Side-chain edits in a minibinder against ribonuclease VapC

A tryptophan, set in a helix next to an arginine, is the most distinctive residue of the site considered here on the bacterial ribonuclease VapC. The binder is a 71-residue miniprotein with three helices. All structures and binding effects described here are computed predictions rather than measurements.

Target sequence: MYLLDTNVISETRQANRADGNVRAWLNTIDPAEMYTSAIVMMELERGVLGMERKDGQQGGILRRWLEEVVKPTFKDRILPIDETTAEICARLHIPDKSPENDAWIAATAKQHGLTLATRNIKDFDHSGVKLINPFETV

Starting binder sequence: MSKKSKRKKNGVSIGELFFFLAGAKNEADKDPEFEKELDELFKKMGIKKAKSREEAFEKLRKFFKEYLEEN

A model of the two together, with the target as the first chain:
Amino acid sequence: MYLLDTNVISETRQANRADGNVRAWLNTIDPAEMYTSAIVMMELERGVLGMERKDGQQGGILRRWLEEVVKPTFKDRILPIDETTAEICARLHIPDKSPENDAWIAATAKQHGLTLATRNIKDFDHSGVKLINPFETV
Amino acid sequence: MSKKSKRKKNGVSIGELFFFLAGAKNEADKDPEFEKELDELFKKMGIKKAKSREEAFEKLRKFFKEYLEEN
């Protein structure tokens, strides 16, 4: 079972231009195995809001993708932050602080025993979370 | 309850639906390869091909909702 990071979900916007390995990997996944986090959803919403401010037409396209594709896909599988998440996240900042949002995402995956799917393996390899990079073959 | 075909509905996977939904709503992308792939997808779904990208998007969205509700 997988927690999908922002960069994996964002790749679905590319249609035909999407990474072939990501497309192939998603073809093997049961919808019930796909989770994401409240932090990932915040990052996606922030990105859409930014584009809406910059370019209303492109922003509208991203808004439809987020509201009509992403949110229905992850309905009831967007994992929140709670006290257990916070305890795990705090441990990821000792001895050395980590990027804040990445630490929350990793902590969410660890809390629920999920494999974190991300392009940026190196950002998480010290967290002890199970990792996969769908952008790489096998 | 365990279903062997949860990963697909009528031979269509979640990954296919993601990419076809994104492509169908982008009418500025005039990629003939995508149009061919979309027609093949509709054959797998047992649905007549759409007359426009917006019609295609709505047909895919309905199929997608049904898929998610079954899982």

The starting design, which has no reliably predicted position on the target, is the first running best. Each variant adds one or more edits to the running best and replaces it only by ranking higher. Edits always refer to the binder.

1. S13T/F18K, in the loop before helix 1 and in that helix, ranks lower than the start. Neither design can be placed reliably, so contacts offer no explanation. Replacing a hydrophobic ring with a charge is the more drastic change, but its effect cannot be separated from that of the threonine.

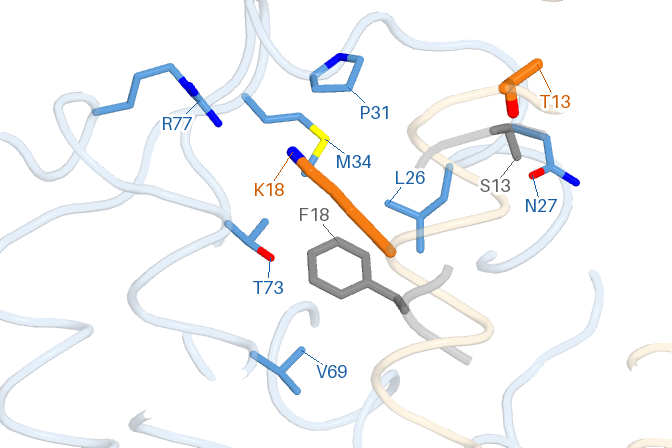
F18K and S13T, with old side chains in gray, new ones in orange and target residues, including Leu26, Asn27, Val69 and Thr73, in blue. Throughout, dashed lines are the polar contacts of just the one model drawn; only those that persist from model to model count as bonds in the text.

2. E54S, in helix 3, leaves predicted binding about the same. Trading a negative charge for a small hydroxyl group does not settle where the binder sits, and the start remains the running best.

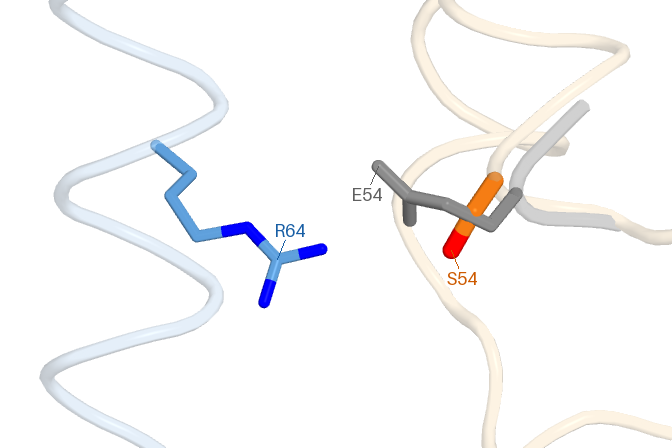
E54S, shown with target Arg64.

3. F18Q/F34Q is predicted to impair binding. Aromatic rings in helices 1 and 2 become polar amides, and the binder's placement stays uncertain. Loss of hydrophobic surface is a plausible cause, though no contacts are available to support it.

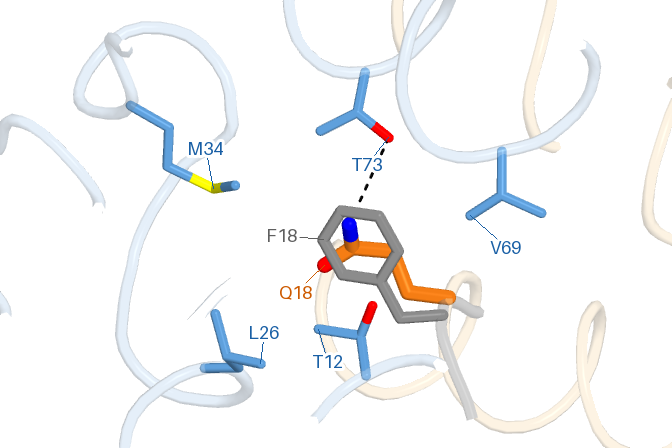
F18Q with target Thr12, Leu26, Met34, Val69 and Thr73.

4. With D31R, predicted binding is weaker. The edit reverses a charge in the loop between helices 1 and 2 and lengthens the side chain. Without a dependable model of either complex, it is unclear which property matters.

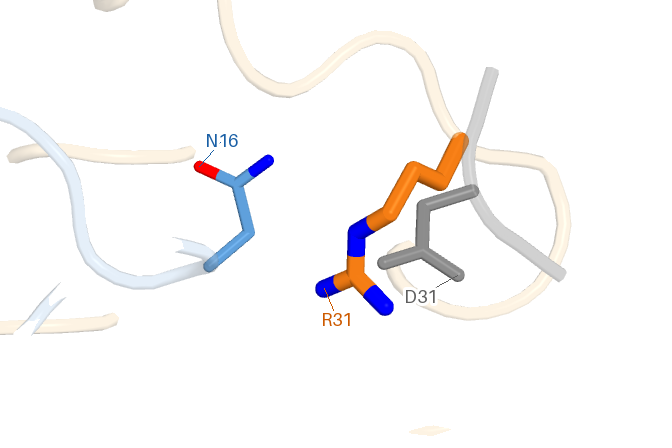
D31R, shown with target Asn16.

5. F18M ranks higher and becomes the running best. The binder now takes up a well-defined position, with Met18 in helix 1 resting against target Thr12, Val69 and Thr73. Methionine is hydrophobic like phenylalanine, but slimmer and more flexible, which may let the helix settle onto this surface. A preference for a pliable, nonpolar side chain also fits the lower ranks of the pairs that put lysine or glutamine here.

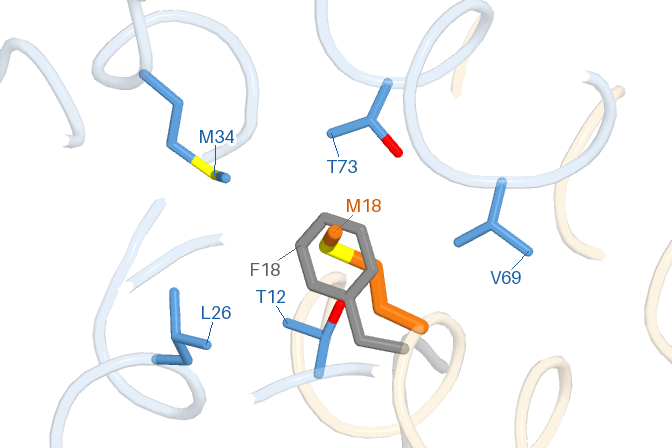
F18M among target Thr12, Leu26, Met34, Val69 and Thr73.

6. R7N/D31S, a pair of loop edits, ranks about level with the running best and is not kept. Binder Asn7 still touches target Asp30 but lacks the arginine's hydrogen bond to the backbone of target Thr28, while Ser31 gives up a hydrogen bond to target Asn16. New hydrogen bonds, from the binder's Ala28 backbone to target Asn16 and from binder Asp29 to the target's Ala15 backbone, may offset these losses and some lost packing by binder Phe34 and Phe64.

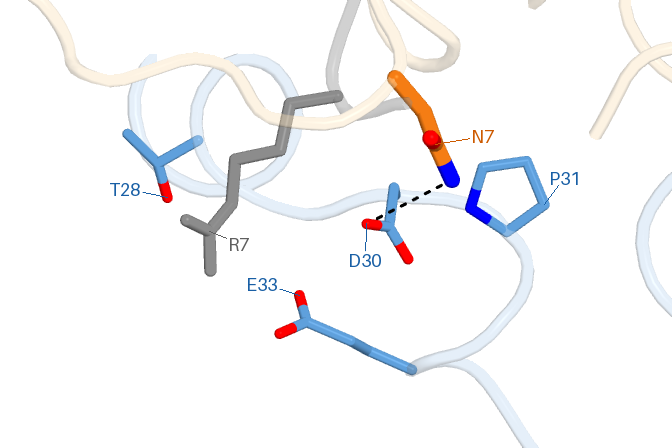
R7N with target Thr28, Asp30, Pro31 and Glu33.

7. R61K/F64L, both in helix 3, is predicted to improve binding and is carried forward. Binder Lys61 preserves the salt bridge with target Glu68. Phe64 lay against target Val69, Pro72 and Thr73, whereas the smaller leucine only grazes Thr73. Elsewhere, binder Leu68 loses target Pro72, and binder Ile14 gains packing against target Met34 and Thr73. Less bulk on helix 3 may let helix 1 seat more closely, although neither edit is tested alone.

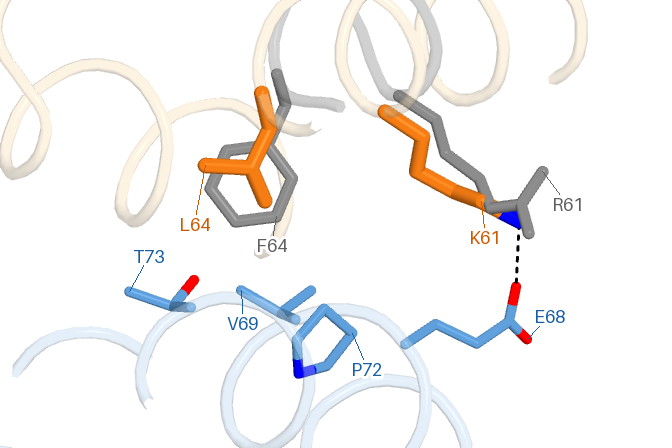
F64L and R61K with target Glu68, Val69, Pro72 and Thr73.

8. Predicted binding is weaker with S13T/A22M. In the loop, binder Thr13 keeps the serine's hydrogen bond and packing with target Asn27. In helix 1, Met22 extends beyond the alanine's contact with target Arg13 to reach Ala15 and Trp65. More contact need not mean a better fit: the long methionine may crowd the interface, or the branched threonine may strain the loop.

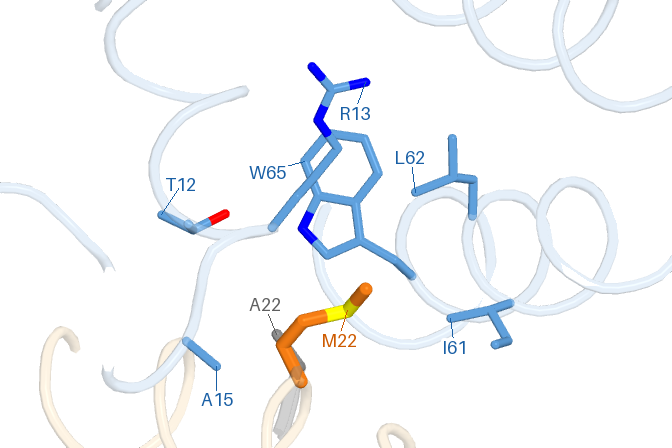
A22M with target residues including Arg13, Ala15 and Trp65.

9. R7T/Y67R ranks lower. Binder Thr7 lies against target Thr28 and Ile29, without the arginine's hydrogen bond to the Thr28 backbone or its contact with Asp30. In helix 3, Arg67 meets target Pro31 as the tyrosine did. Aromatic rings stack well on proline, and variant 6 lost the same hydrogen bond at no net cost, so removing the tyrosine is the likelier, though unproven, cause.

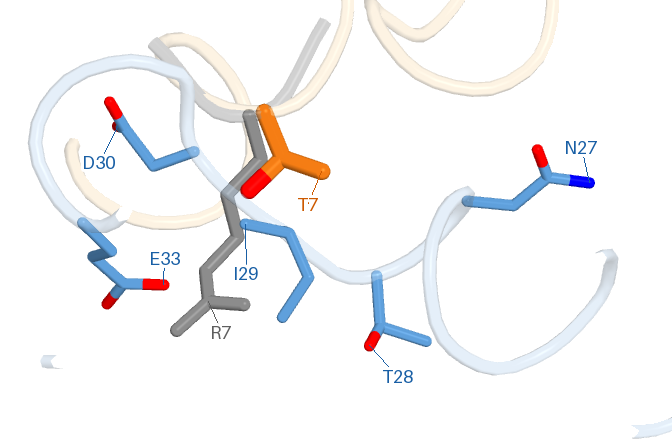
R7T with target Asn27, Thr28, Ile29, Asp30 and Glu33.

10. R7K/L21Y is predicted to impair binding severely. The complex no longer has a trustworthy arrangement, so the new side chains cannot be assigned contacts. Beforehand, the binder's loop residue Arg7 engages target Thr28 and Asp30, and Leu21 in helix 1 sits against target Val69. Lysine preserves the charge, which casts more suspicion on fitting a large ring with a polar tip into a leucine-valine contact.

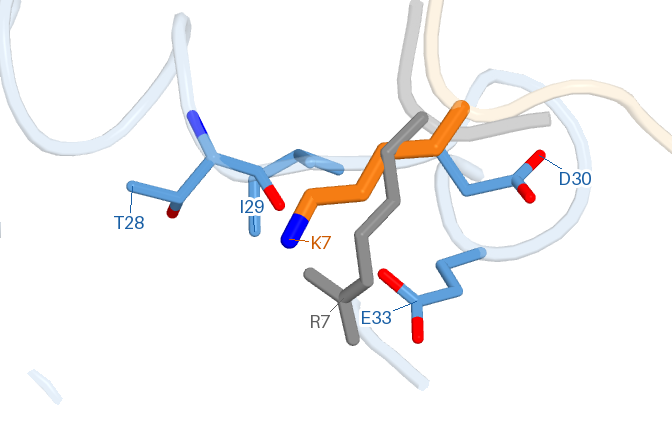
R7K with target Thr28, Ile29, Asp30 and Glu33.

11. L68F, near the end of helix 3, ranks far lower. The phenylalanine touches target Pro31 and Thr73 just as the leucine does, so the contacts alone do not explain the drop. Because this is a single edit, the cost belongs to this position, where a rigid ring is probably too bulky or poorly shaped.

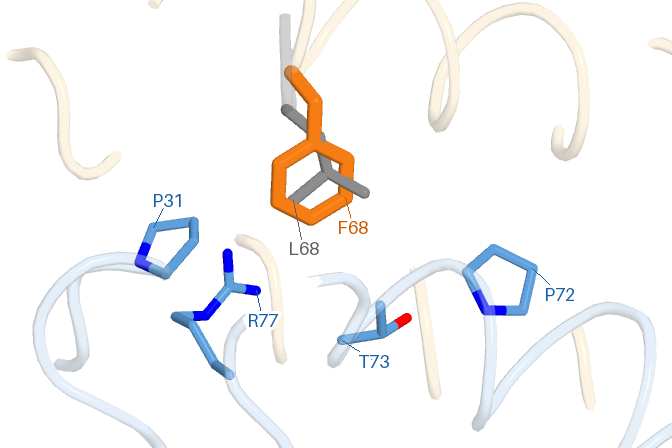
L68F with target Pro31, Pro72, Thr73 and Arg77.

12. G15N, in helix 1, weakens predicted binding. The glycine only brushes target Leu26 and Asn27, whereas asparagine hydrogen bonds to the backbone of target Leu26 and Ile29 and presses against Leu26 and Met34. Binder Glu16 gains a salt bridge with target Arg23, and binder Arg7 shifts its hydrogen bond from target Thr28 to Asn27. However, binder Ile14 loses its packing against target Met34 and Thr73. A side chain at position 15 seems to displace the helix, sacrificing nonpolar contact that the new polar bonds do not repay.

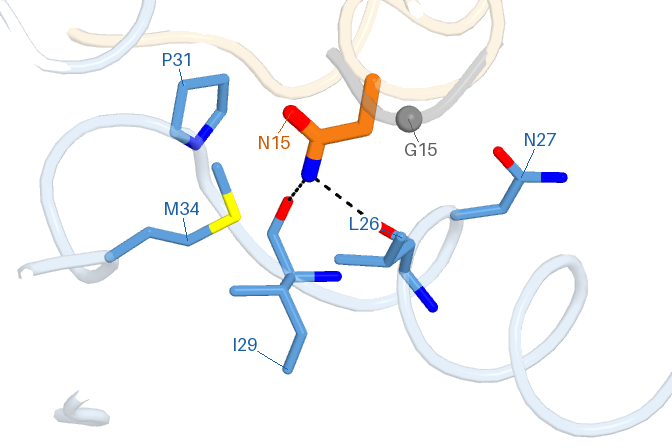
G15N with target Leu26, Asn27, Ile29, Pro31 and Met34.

13. With S13E/F19Y, predicted binding is much weaker, and the binder loses its defined position. In the running best, loop residue Ser13 hydrogen bonds to target Asn27, while Phe19 in helix 1 nestles among target Thr12, Ala15, Ala18, Arg23 and Leu26. An added hydroxyl may be hard to bury in that pocket, or the longer, charged glutamate may disrupt the loop contact.

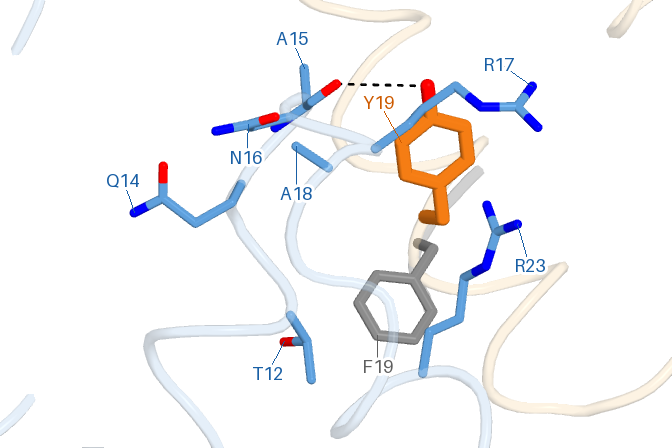
F19Y with target residues including Thr12, Ala15, Ala18 and Arg23.

14. F19V/L68V makes little difference to predicted binding and is set aside. In helix 1, Val19 retains target Ala15 and Arg23 but no longer reaches Thr12, Ala18 or Leu26. In helix 3, Val68 keeps target Thr73 and exchanges Pro31 for Lys75, while the binder's Asn71 backbone gains a hydrogen bond to target Arg77. Both positions appear to tolerate a smaller nonpolar residue, although a gain at one could mask a loss at the other.

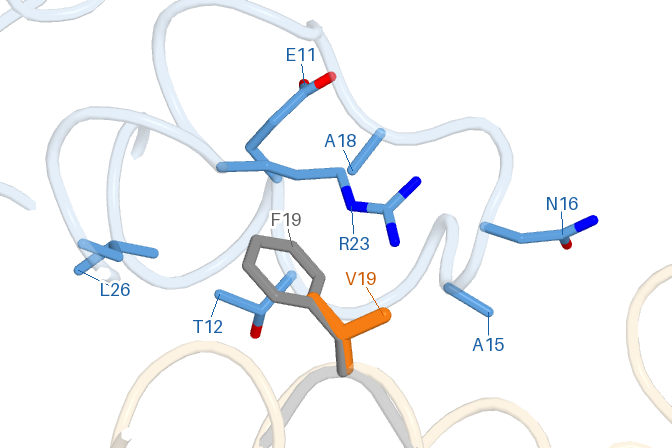
F19V with target residues including Thr12, Ala15, Arg23 and Leu26.

15. F19M/K25L, both in helix 1, ranks far higher and becomes the running best. Binder Met19 keeps the ring's contacts with target Thr12, Ala15, Ala18 and Arg23, giving up Leu26. Binder Lys25 held a positive charge close to target Arg64; leucine removes that charge, still lies along the arginine and also reaches target Trp65. Replacing repulsion with nonpolar packing is a plausible source of the gain, as is a more adaptable fit at position 19, but the credit belongs to the pair.

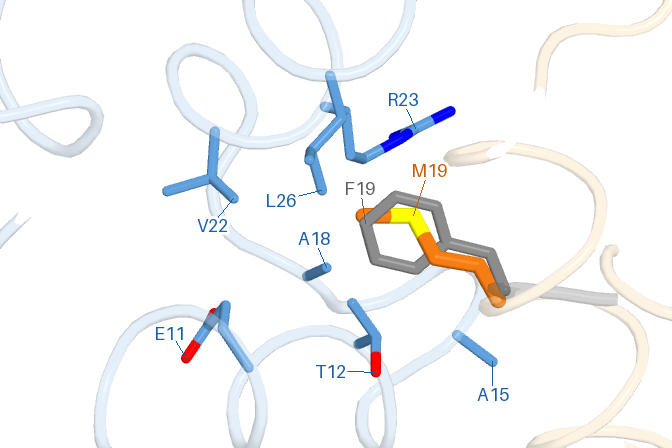
F19M with target residues including Thr12, Ala15, Ala18 and Arg23.

16. R7K alone leaves the ranking essentially unchanged, so the arginine stays. The lysine in this binder loop touches target Asp30 but loses both the packing and the backbone hydrogen bond with target Thr28, which therefore seem to contribute little. This also points to L21Y as the main problem in variant 10, although the surrounding design has changed since then.

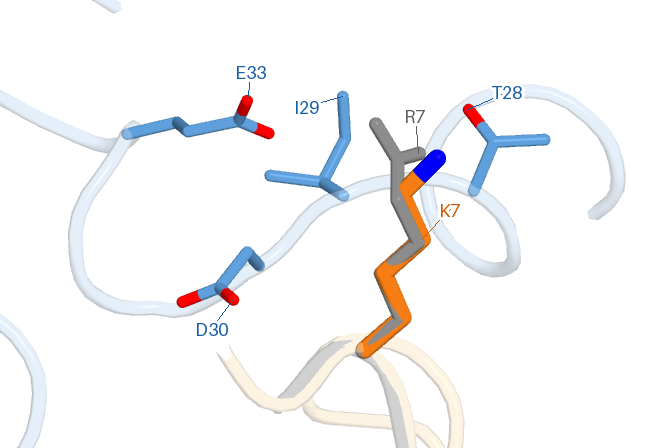
R7K beside target Thr28, Ile29, Asp30 and Glu33.

17. I14F/M19L, in helix 1, is predicted to impair binding greatly. Binder Phe14 meets target Pro31, Met34 and Thr73 as the isoleucine did, while Leu19 keeps target Thr12, Ala15 and Arg23 but loses Ala18. The binder backbone gains a hydrogen bond from Glu16 to target Asn27 and loses one from Lys6 to target Asp30. These modest changes do not readily explain so large a drop; extra bulk at 14 or leucine's branched shape at 19 could be responsible.

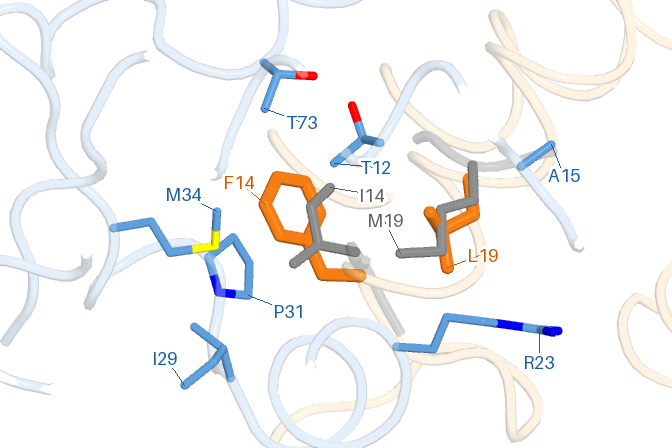
M19L and I14F with target residues including Thr12, Ala15, Arg23, Pro31, Met34 and Thr73.

18. Predicted binding is far weaker for L25F/F34Q. In helix 1, Phe25 adds target Val69 to the leucine's contacts with Arg64 and Trp65, but binder Phe57 loses its hold on that valine. In helix 2, Gln34 scarcely reaches target Asn16, against which the phenylalanine rested, and binder Asp31 loses its hydrogen bond to the same residue. The new ring may compete with its binder neighbour for space, while the glutamine may loosen the grip on the target loop.

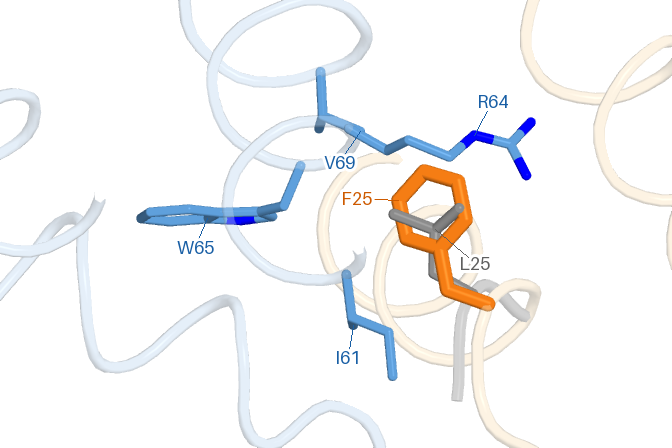
L25F with target Ile61, Arg64, Trp65 and Val69.

19. D29A, in the loop after helix 1, ranks about the same and is not adopted. The aspartate forms a salt bridge with target Arg17, whereas alanine makes no lasting contact. Salt bridges open to water often contribute little, and in the running best binder Asp31 also pairs with that arginine, which may make this one dispensable.

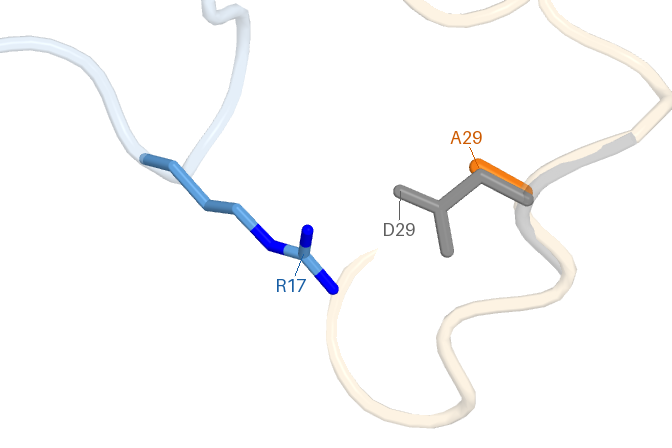
D29A, shown with target Arg17.

The best design overall is variant 15, which carries F18M/F19M/K25L/R61K/F64L and ranks far higher than the start.

Final binder sequence: MSKKSKRKKNGVSIGELMMFLAGALNEADKDPEFEKELDELFKKMGIKKAKSREEAFEKLKKFLKEYLEEN

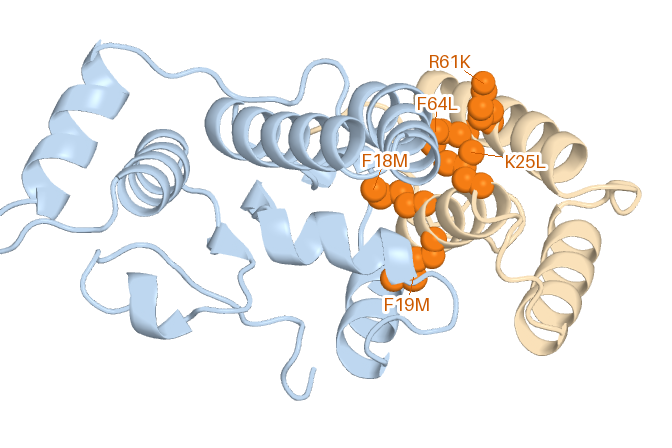
The whole final complex, with the target in pale blue, the binder in pale orange and the side chains that differ from the start as orange spheres.

Against this target, the predictions favor a helix 1 face made of nonpolar, non-aromatic side chains. Binder Met18, against target Thr12 and Thr73, is the only improvement isolated by a single edit. Binder Met19, in the pocket formed by target Thr12, Ala15, Ala18 and Arg23, is favored together with Leu25, an uncharged partner for target Arg64 and Trp65. Binder Ile14 covers target Pro31, Met34 and Thr73, and binder Leu21 covers target Val69. Between these, the predictions favor staying small at binder Gly15 and, less certainly, Ala22.

On helix 3, the favored arrangement has a positive residue at 61 opposite target Glu68, leucines at 64 and 68, and Tyr67 against target Pro31. Binder Phe57, never edited, lies across target Arg64, Glu68 and Val69. At the rim, binder Ser13 and Phe34 meet target Asn27 and Asn16 respectively and appear worth keeping, though both are changed only in pairs. The hydrogen bond from binder Arg7 and the salt bridge from binder Asp29 seem to matter less.

The predictions mainly disfavor added bulk where the fit is already close. The clearest case is phenylalanine at binder position 68, and paired edits suggest the same for rings at 14, 21 and 25 and tyrosine at 19. They also argue against arginine at 31 and, on paired evidence, polar residues at 18 or a positive charge beside target Arg64. Across this surface, they favor aliphatic side chains and methionines that match the available space over larger residues that simply touch more of the target.